# Recognizing a mixed polar and nonpolar site on 6-carboxytetrahydropterin synthase

A surface that mixes hydrocarbon with charge sets a binder two tasks: covering the nonpolar groups, and giving partners to any polar groups it shields from water. The site on 6-carboxytetrahydropterin synthase posed both. It combined a nonpolar helical face (L82, A85, I86, F89), a loop bearing E92 and Q93, and a region of strands and loops around A13, I30 and H72. All structures and outcomes here came from computational prediction, and none was measured.

Target: MYQIETTISFEAAHRLYGIDTYSKECSDSIHGHSYKVTVYLSRSETTKSGMVIDFKYIKKIIKETIENKYDHSLILRDIDPLVSAIQTFAPEQKLNVVSDSPTAEWMAWTFYYELFHEIKKIDEWVDIVMVSVQETENNIATYFEGEY

Starting 72-residue minibinder: MILLDALGRNRRLFPLPKTGALIFVTETGELRLVRHDGSARKLSPEEEARVRAEHPEIAAEIEAVKAEEAAQ

Folding the sequences together gives this model.
């Protein structure tokens, strides 16, 4: 069993609109982060070239799947009243409307499955082990499939 | 500033750092205030004057938009 990891980054803004209001600033105000996304991949046996997957190749796929969609965008939950305000007054703003609170945990879970679908198309022998989303220097959320 | 970079430096969208409210500069250089509840209104002339005085970057964009409008 061999495992590799690689990291991409993107810039995005969000707010955590809803009932979880441990800070009004987090729930009421839009704020931005420099996100770092680390993807962990495994393979039972390396290829003839001795790799799990080529680092440049997988990084390109990760960038196309995650960075192209979320980079330099505003991420808002679908029930957030700012969604319609942005669509009305700033339609040129790159906007990602999502079905749950756009937390680092939600991103880790979401990016895991978005990448899972893309990697499955390319190489069925490469497994995604987990995704980590670093929101600040000290705050990291990680998703891996666990037992229910 | 990380927030402006994160939004892709949208020339018409300005988050106000002290209050967290949003200012939109329209295609004609008019200002709209969007509150946290998603409600929007026009600024009064007095409010616009205060925003322009306190935020030179917004004032500059209003002038740029009006100049572009006049050139068309």
């Amino acid at each position: 069993m061999y495992q590799i990891e690689t990291t991409i980054s993107f810039e995005a803004a969000h707010r955590l609109y809803g009932i979880d209001t441990y800070s009004k600033e987090c729930s009421d105000s839009i704020h931005g982060h420099s996100y770092k996304v680390t993807v962990y991949l495994s393979r039972s046996e390396t290829t003839k070239s001795g790799m799990v997957i080529d680092f440049k190749y997988i990084k390109k796929i990760i960038k196309e799947t995650i960075e192209n969609k979320y980079d330099h965008s505003l991420i808002l939950r679908d029930i957030d009243p700012l969604v319609s305000a942005i669509q009305t007054f700033a339609p040129e703003q790159k906007l990602n409307v999502v079905s749950d609170s756009p937390t680092a945990e939600w991103m880790a879970w979401t990016f895991y499955y978005e990448l899972f679908h893309e990697i499955k198309k390319i190489d069925e022998w490469v497994d995604i082990v987990m995704v980590s989303v670093q929101e600040t220097e000290n705050n990291i959320a990680t998703y891996f499939e666990g037992e229910y | 500033m990380i927030l402006l970079d994160a939004l892709g430096r949208n020339r018409r969208l300005f988050p106000l750092p002290k209050t967290g409210a949003l200012i939109f500069v329209t295609e004609t250089g008019e200002l709209r205030l969007v509150r946290h509840d998603g409600s929007a209104r026009k600024l009064s002339p007095e409010e616009e004057a205060r925003v322009r005085a306190e935020h030179p970057e917004i004032a500059a964009e209003i002038e740029a938009v009006k100049a572009e409008e006049a050139a068309q």

The binder's first helix lay against target A13, I30 and L74, while its strands covered the helical face. At each step, a script made one or two substitutions in the template, the best binder up to that point, and the variant was compared with it.

## Beside the target's E92–Q93 loop

In step 1, L13→N/T19→L was predicted to be severely damaging. Binder L13, on the first strand, had rested against target Q93, whereas the loop residue T19 had no lasting contact. The variant could not be placed reliably on the target. Exchanging an interfacial hydrocarbon for an amide was a plausible cause, although the two substitutions were not separated.

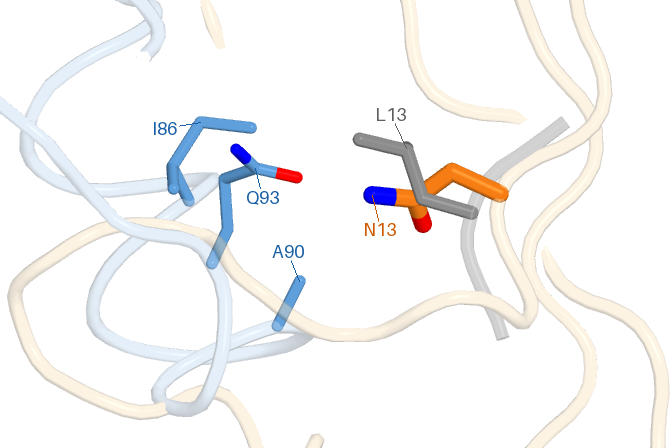
L13→N laid onto the earlier pose near target I86, A90 and Q93, with the old side chain gray, the new one orange and target residues blue. Throughout, dashed lines are the polar contacts of just the one model drawn; a bond that most other predictions lack is treated as absent in the text.

Step 2, R12→Y/L13→I, was predicted to bind more tightly and became the template. Binder R12 had only grazed target E92. The tyrosine in this loop position lay against E92 and Q93, hydrogen-bonded to E92 and made a backbone hydrogen bond to Q93. Binder I13 lightly touched target L74, A90 and Q93. Elsewhere, binder A6 gained a backbone hydrogen bond to target H72, while a few contacts near the binder's N-terminus lapsed. A ring with a hydroxyl plausibly suited these long polar side chains, but the gain belonged to the pair.

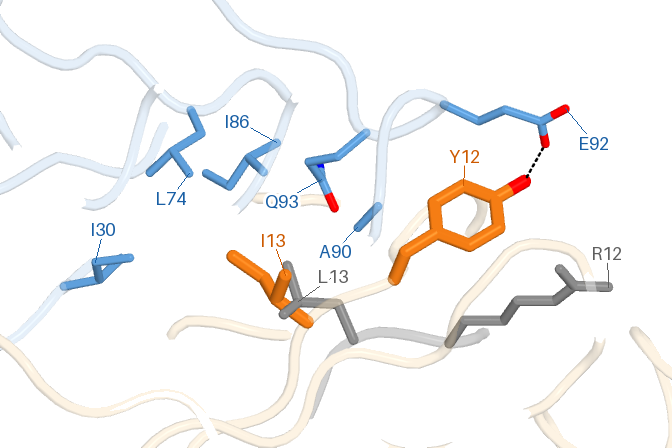
L13→I and R12→Y with target I30, L74, I86, A90, E92 and Q93.

I13→Q, in step 3, was predicted to bind far more weakly. Light as the isoleucine's contacts had been, replacing it left no credible binding arrangement. An amide near target L74 and A90 probably gave up water without finding adequate partners, a reading that also fitted the earlier asparagine.

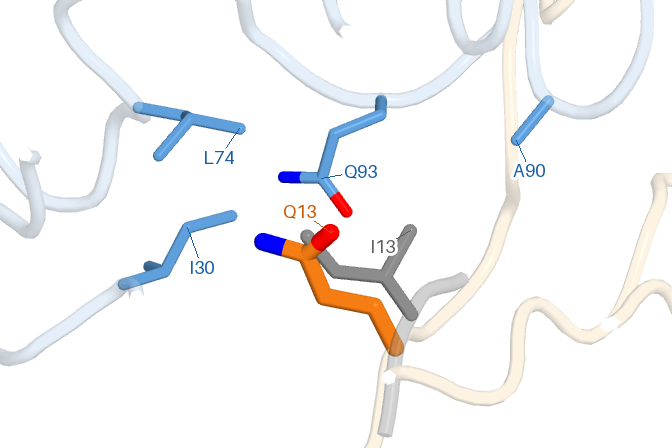
I13→Q laid onto the earlier pose among target I30, L74, A90 and Q93.

Step 4 combined Y12→L/D37→V and underperformed badly in silico, with no dependable model of the complex. Leucine lacked the hydroxyl that binder Y12 could offer target E92, and valine removed a charge from a binder loop that brushed target P81. Either loss could have been responsible.

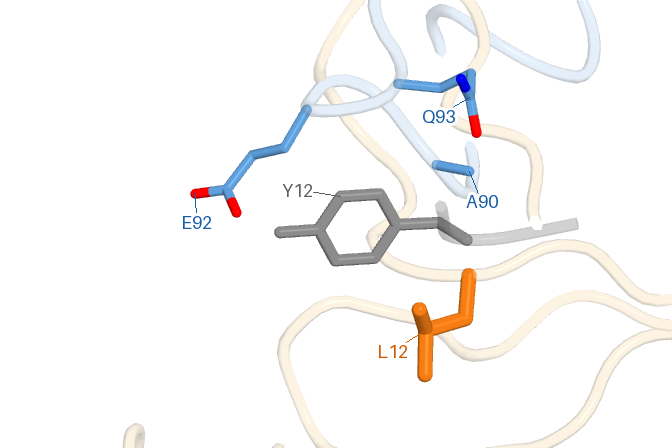
Y12→L laid onto the earlier pose beside target A90, E92 and Q93.

## The helical face and its rim

The substitution in step 5, F24→Y, was predicted to be highly damaging. Binder F24, on the second strand, had nestled against target A85, I86 and A90, and with tyrosine the binding geometry became uncertain. The only addition was a hydroxyl, which presumably found neither room nor a partner among those nonpolar side chains.

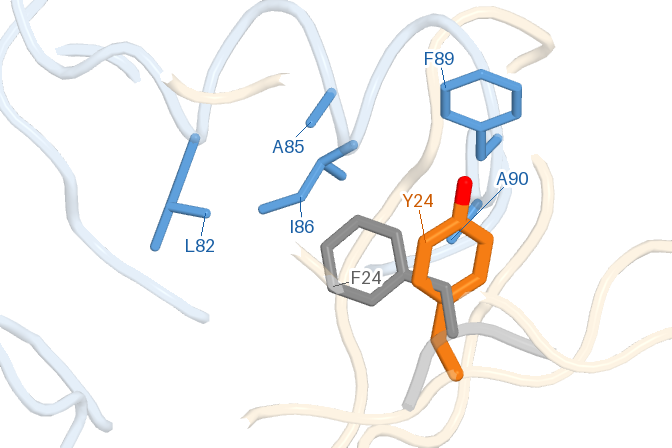
F24→Y laid onto the earlier pose against target L82, A85, I86, F89 and A90.

Step 6, D37→Y, also fell far short of the template in silico and gave no trustworthy complex. The aspartate's faint contact with target P81 did little to explain this. Its charge or small size may have supported the binder loop, which would also fit the valine variant.

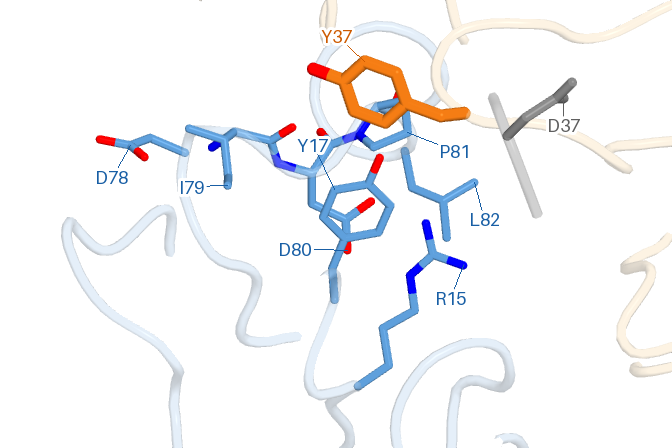
D37→Y laid onto the earlier pose near target R15, Y17 and D78 through L82.

## Around the binder's first helix and neighboring loops

With G8→Y, step 7 was predicted to bind more weakly. The glycine, just beyond the binder's first helix, had skimmed target H72, but the tyrosine found no steady partner. Binder A6 lost its contact with target A13 and its backbone hydrogen bond to H72, even as binder R9 and N10 reached that histidine. Glycine may have permitted a turn that held the helix in place.

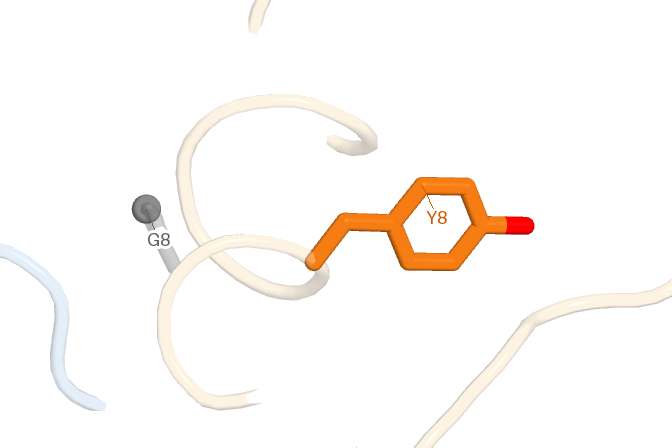
G8→Y, with the old binder laid onto the new pose and no target residue close enough to draw.

Step 8, I13→F/E27→F, underperformed by a wide margin in silico, and its placement on the target was unresolved. Binder E27, in a loop, had touched target P91 and E92, an awkward meeting of two acids. Any relief from removing that charge was apparently outweighed, perhaps because a rigid ring was too bulky at one position or both.

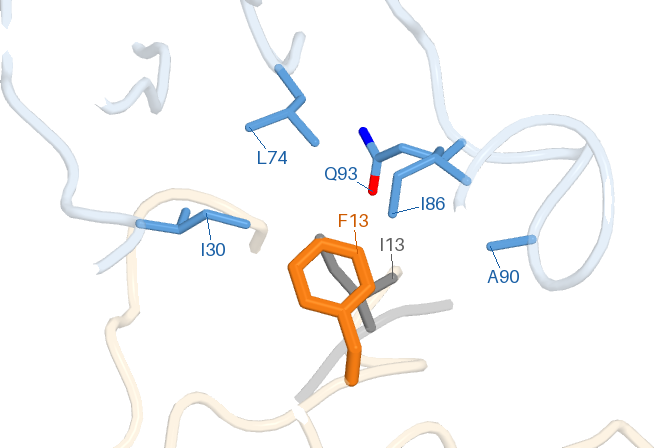
I13→F among target I30, L74, I86, A90 and Q93.

L3→M/A6→G, in step 9, was predicted to be very damaging. Binder L3 had pressed against target I30, whereas methionine only brushed I30, H31 and G32. Binder A6 had fitted against target A12 and A13 and bonded through its backbone to H72; glycine instead made only a backbone hydrogen bond with A12. Both positions lost close nonpolar contact, and glycine may also have loosened the helix.

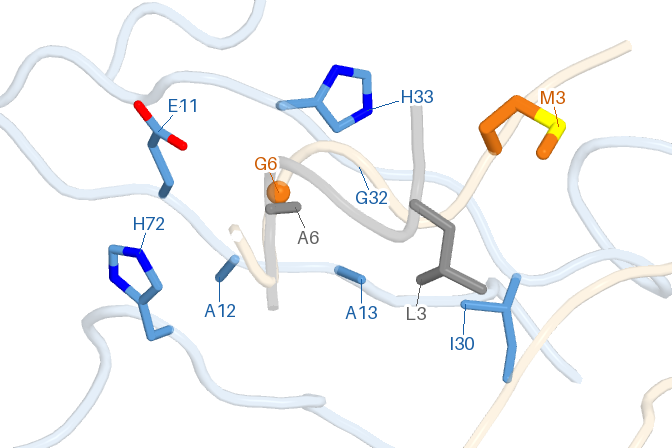
A6→G and L3→M with target E11, A12, A13, I30, G32, H33 and H72.

In step 10, I2→T was predicted to be advantageous and was carried forward. The isoleucine, near the binder's N-terminus, no longer had a stable target contact, and threonine merely grazed target G32. The contacts hardly explained the gain, though a small polar residue may have suited an exposed position better.

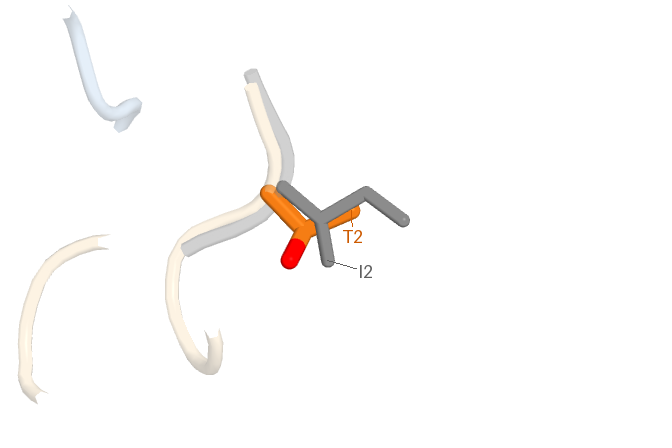
I2→T, with no target residue close enough to draw.

Step 11, R11→Y/Y12→R, was predicted to bind more weakly. Binder position 11 stayed in marginal contact with target Q93. The restored R12 formed a salt bridge with target E92 and kept the backbone hydrogen bond to Q93, but lost the ring's close fit against both. This suggested that an exposed ion pair was a poor trade for that fit, although Y11 could have contributed.

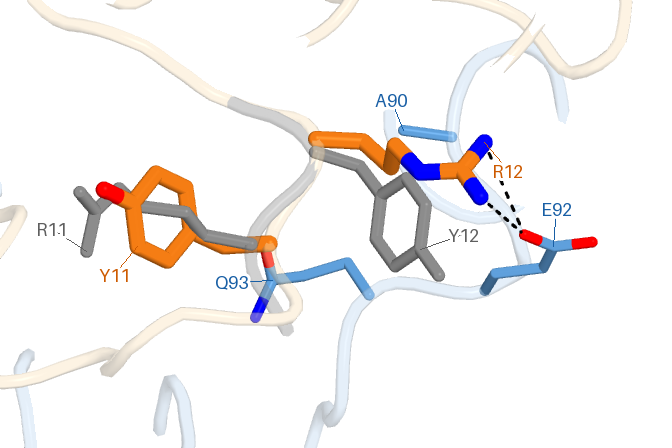
Y12→R and R11→Y beside target A90, E92 and Q93.

The pair in step 12, L7→F/E27→Q, was predicted to bind much more weakly. Binder L7 had lain against target S73 and L74; phenylalanine met A13 and L74 instead, and binder A6 lost its backbone hydrogen bond to H72. Binder Q27 replaced a repulsion with a hydrogen bond to target E92, which looked favorable. The larger ring may therefore have displaced the helix, but neither substitution was tested alone.

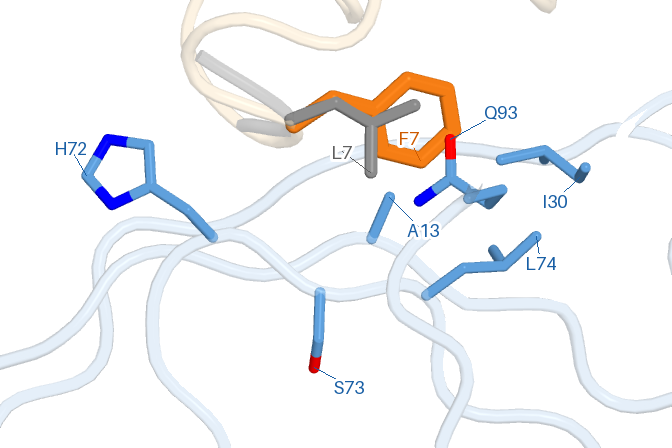
L7→F among target A13, I30, H72, S73, L74 and Q93.

## The binder's sheet and its surroundings

T26→M, in step 13, underperformed severely in silico. Binder T26, on the second strand, had leaned on target F89, and the methionine variant had no well-defined docking. Threonine is short, branched and at home in strands, so the longer chain may have crowded the contact or weakened the sheet.

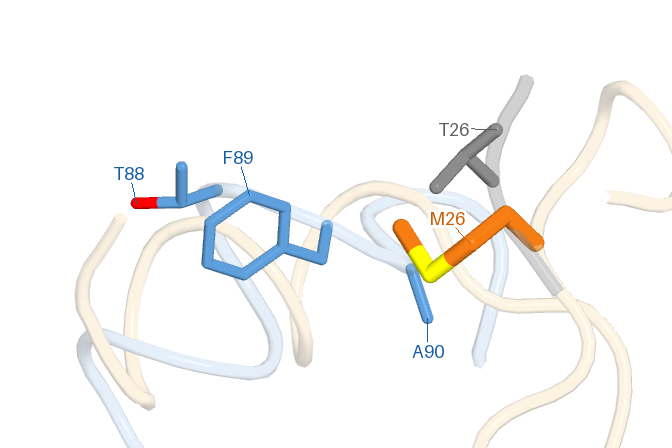
T26→M laid onto the earlier pose near target T88, F89 and A90.

Step 14, R32→Y/H36→D, was predicted to be tolerated, with no clear gain, and the template stayed. On the binder's third strand, tyrosine took over arginine's contact with target F89. In the following loop, aspartate kept the backbone hydrogen bond to target R15 but gave up histidine's contacts with D28 and S29, and put a like charge near D28. Binder M1 gained a backbone hydrogen bond with target G32. The histidine side chain thus seemed dispensable in this combination.

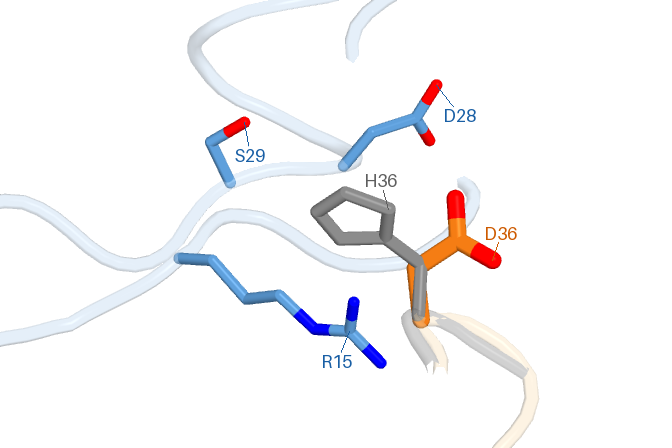
H36→D with target R15, D28 and S29.

For step 15, L7→R/F24→Y, binding was predicted to be far weaker, and no convincing complex emerged. Arginine put a charge where binder L7 had met target S73 and L74, and the hydroxyl returned to the position facing the helix. Since F24→Y had already been damaging alone, the result said little about arginine.

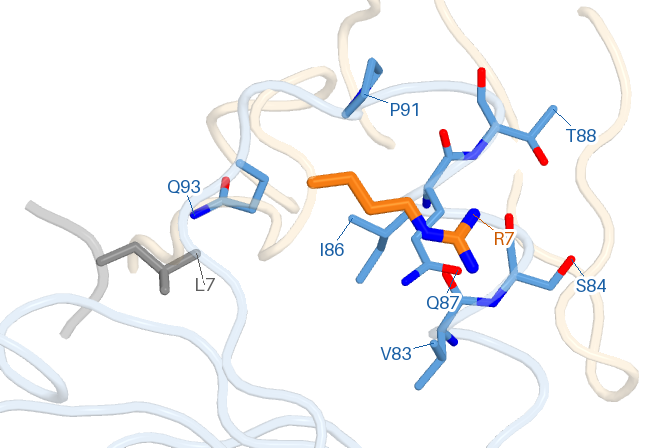
L7→R laid onto the earlier pose with target V83, S84, I86, Q87, T88, P91 and Q93.

Step 16, R11→K/E27→L, outperformed the template in silico and replaced it. Binder K11 skimmed target Q93 just as arginine had. Binder L27 lay against target P91 and E92 without glutamate's repulsion. Binder M1 also gained a backbone hydrogen bond with target G32, while binder H36 lost a hydrogen bond to the backbone of target D28. Leucine offered the clearer chemical explanation, but it was never isolated, and the earlier pairs containing F27 or Q27 showed that removing the charge guaranteed nothing.

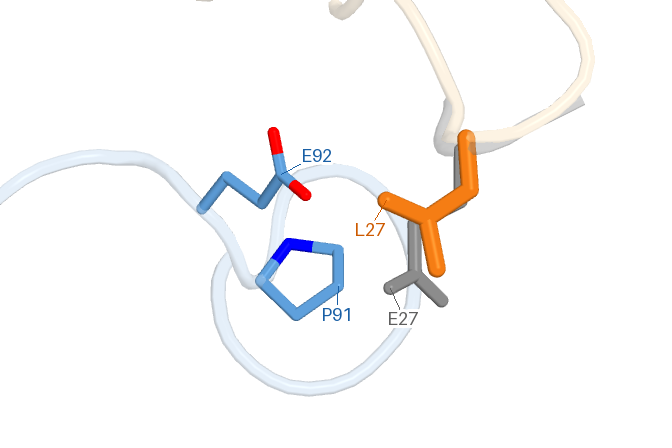
E27→L beside target P91 and E92.

V34→P/E69→D, in step 17, was predicted to be heavily damaging and left the binder without a reliable position. Binder V34 had lightly touched target L82 and A85, and binder E69, in the third helix, had sat near the like charge of target E92. Proline lacks the backbone NH used in strand pairing and may have disrupted the sheet. Aspartate kept the charge and is less suited to a helix.

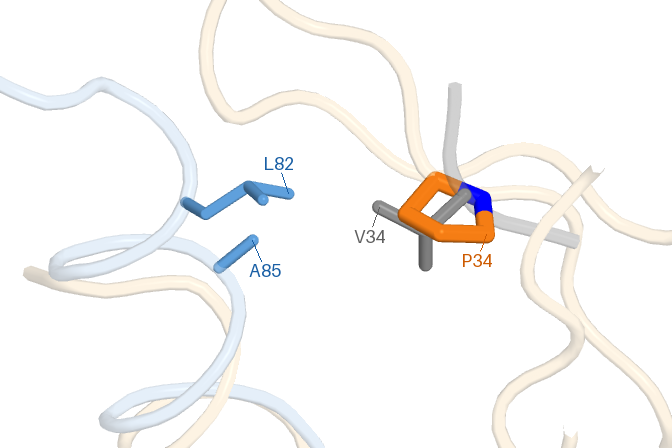
V34→P laid onto the earlier pose near target L82 and A85.

Step 18 tested R32→Y alone, which was predicted to be neutral and was not kept. Both side chains rested on target F89. Arginine's long chain and flat tip apparently covered that ring about as well as another aromatic did.

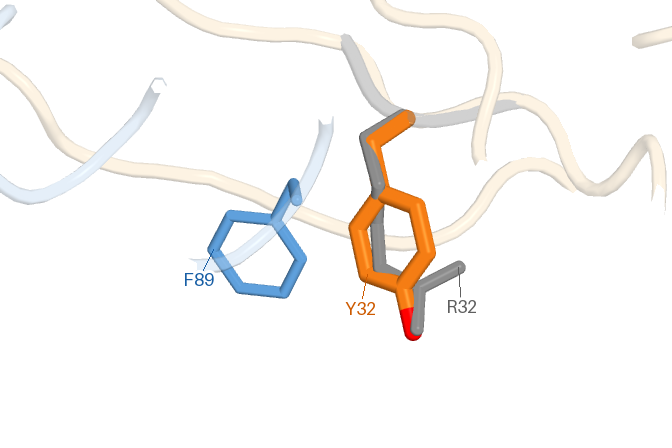
R32→Y against target F89.

In step 19, H55→N left predicted binding essentially unchanged, and the template was retained. Neither residue in this binder loop made a persistent contact with the target, consistent with a position outside the interface.

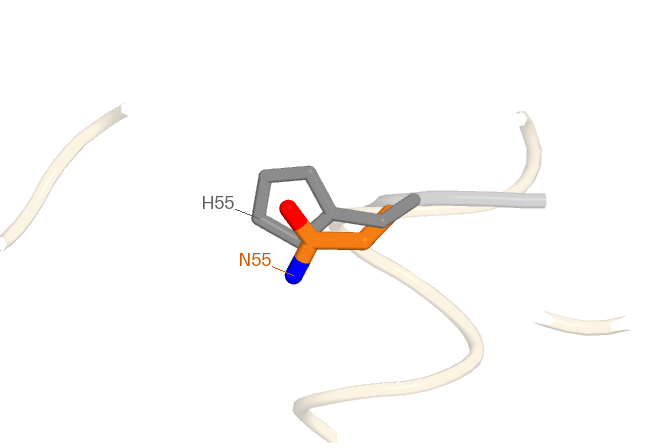
H55→N, with no target residue close enough to draw.

## The assembled interface

The best design was the one from step 16, carrying I2→T/R11→K/R12→Y/L13→I/E27→L. It was predicted to bind far more tightly than the starting binder, with a confidently modelled interface.

Final binder: MTLLDALGRNKYIFPLPKTGALIFVTLTGELRLVRHDGSARKLSPEEEARVRAEHPEIAAEIEAVKAEEAAQ

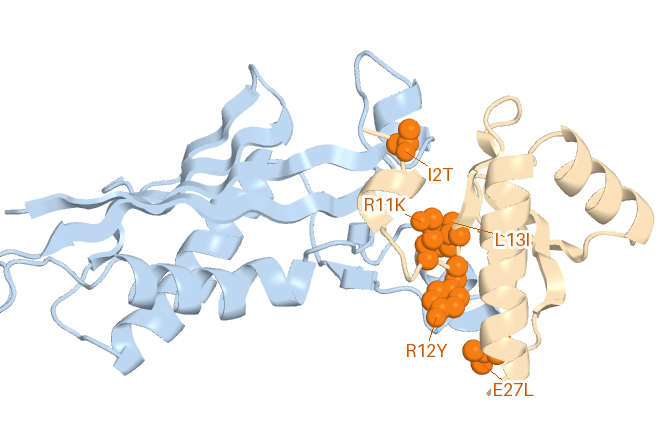
The final complex, with the target pale blue, the binder pale orange and side chains that differ from the start as orange spheres.

On the target's helical face, the predictions favored nonpolar side chains of closely matched size. Binder F24 covered A85, I86 and A90, and binder I13 lay between I86 and Q93, with binder L22 against L82. Target F89 was met by a compact threonine at binder position 26 and by either arginine or tyrosine at 32.

At the target's P91–Q93 loop, the favored binders presented tyrosine at position 12 and leucine at 27, each introduced as part of a pair. Near target A13, I30, H72 and L74, the predictions favored keeping binder L3, A6, L7 and G8, along with the backbone hydrogen bond from A6 to H72. Threonine was preferred to isoleucine at binder position 2.

The clearest things to avoid in the binder, each predicted to be harmful alone, were glutamine at 13, a hydroxyl on the ring at 24, methionine at 26, and tyrosine at 8 or 37. Paired substitutions also cast suspicion on phenylalanine at 7 or 13, glycine at 6 and proline at 34.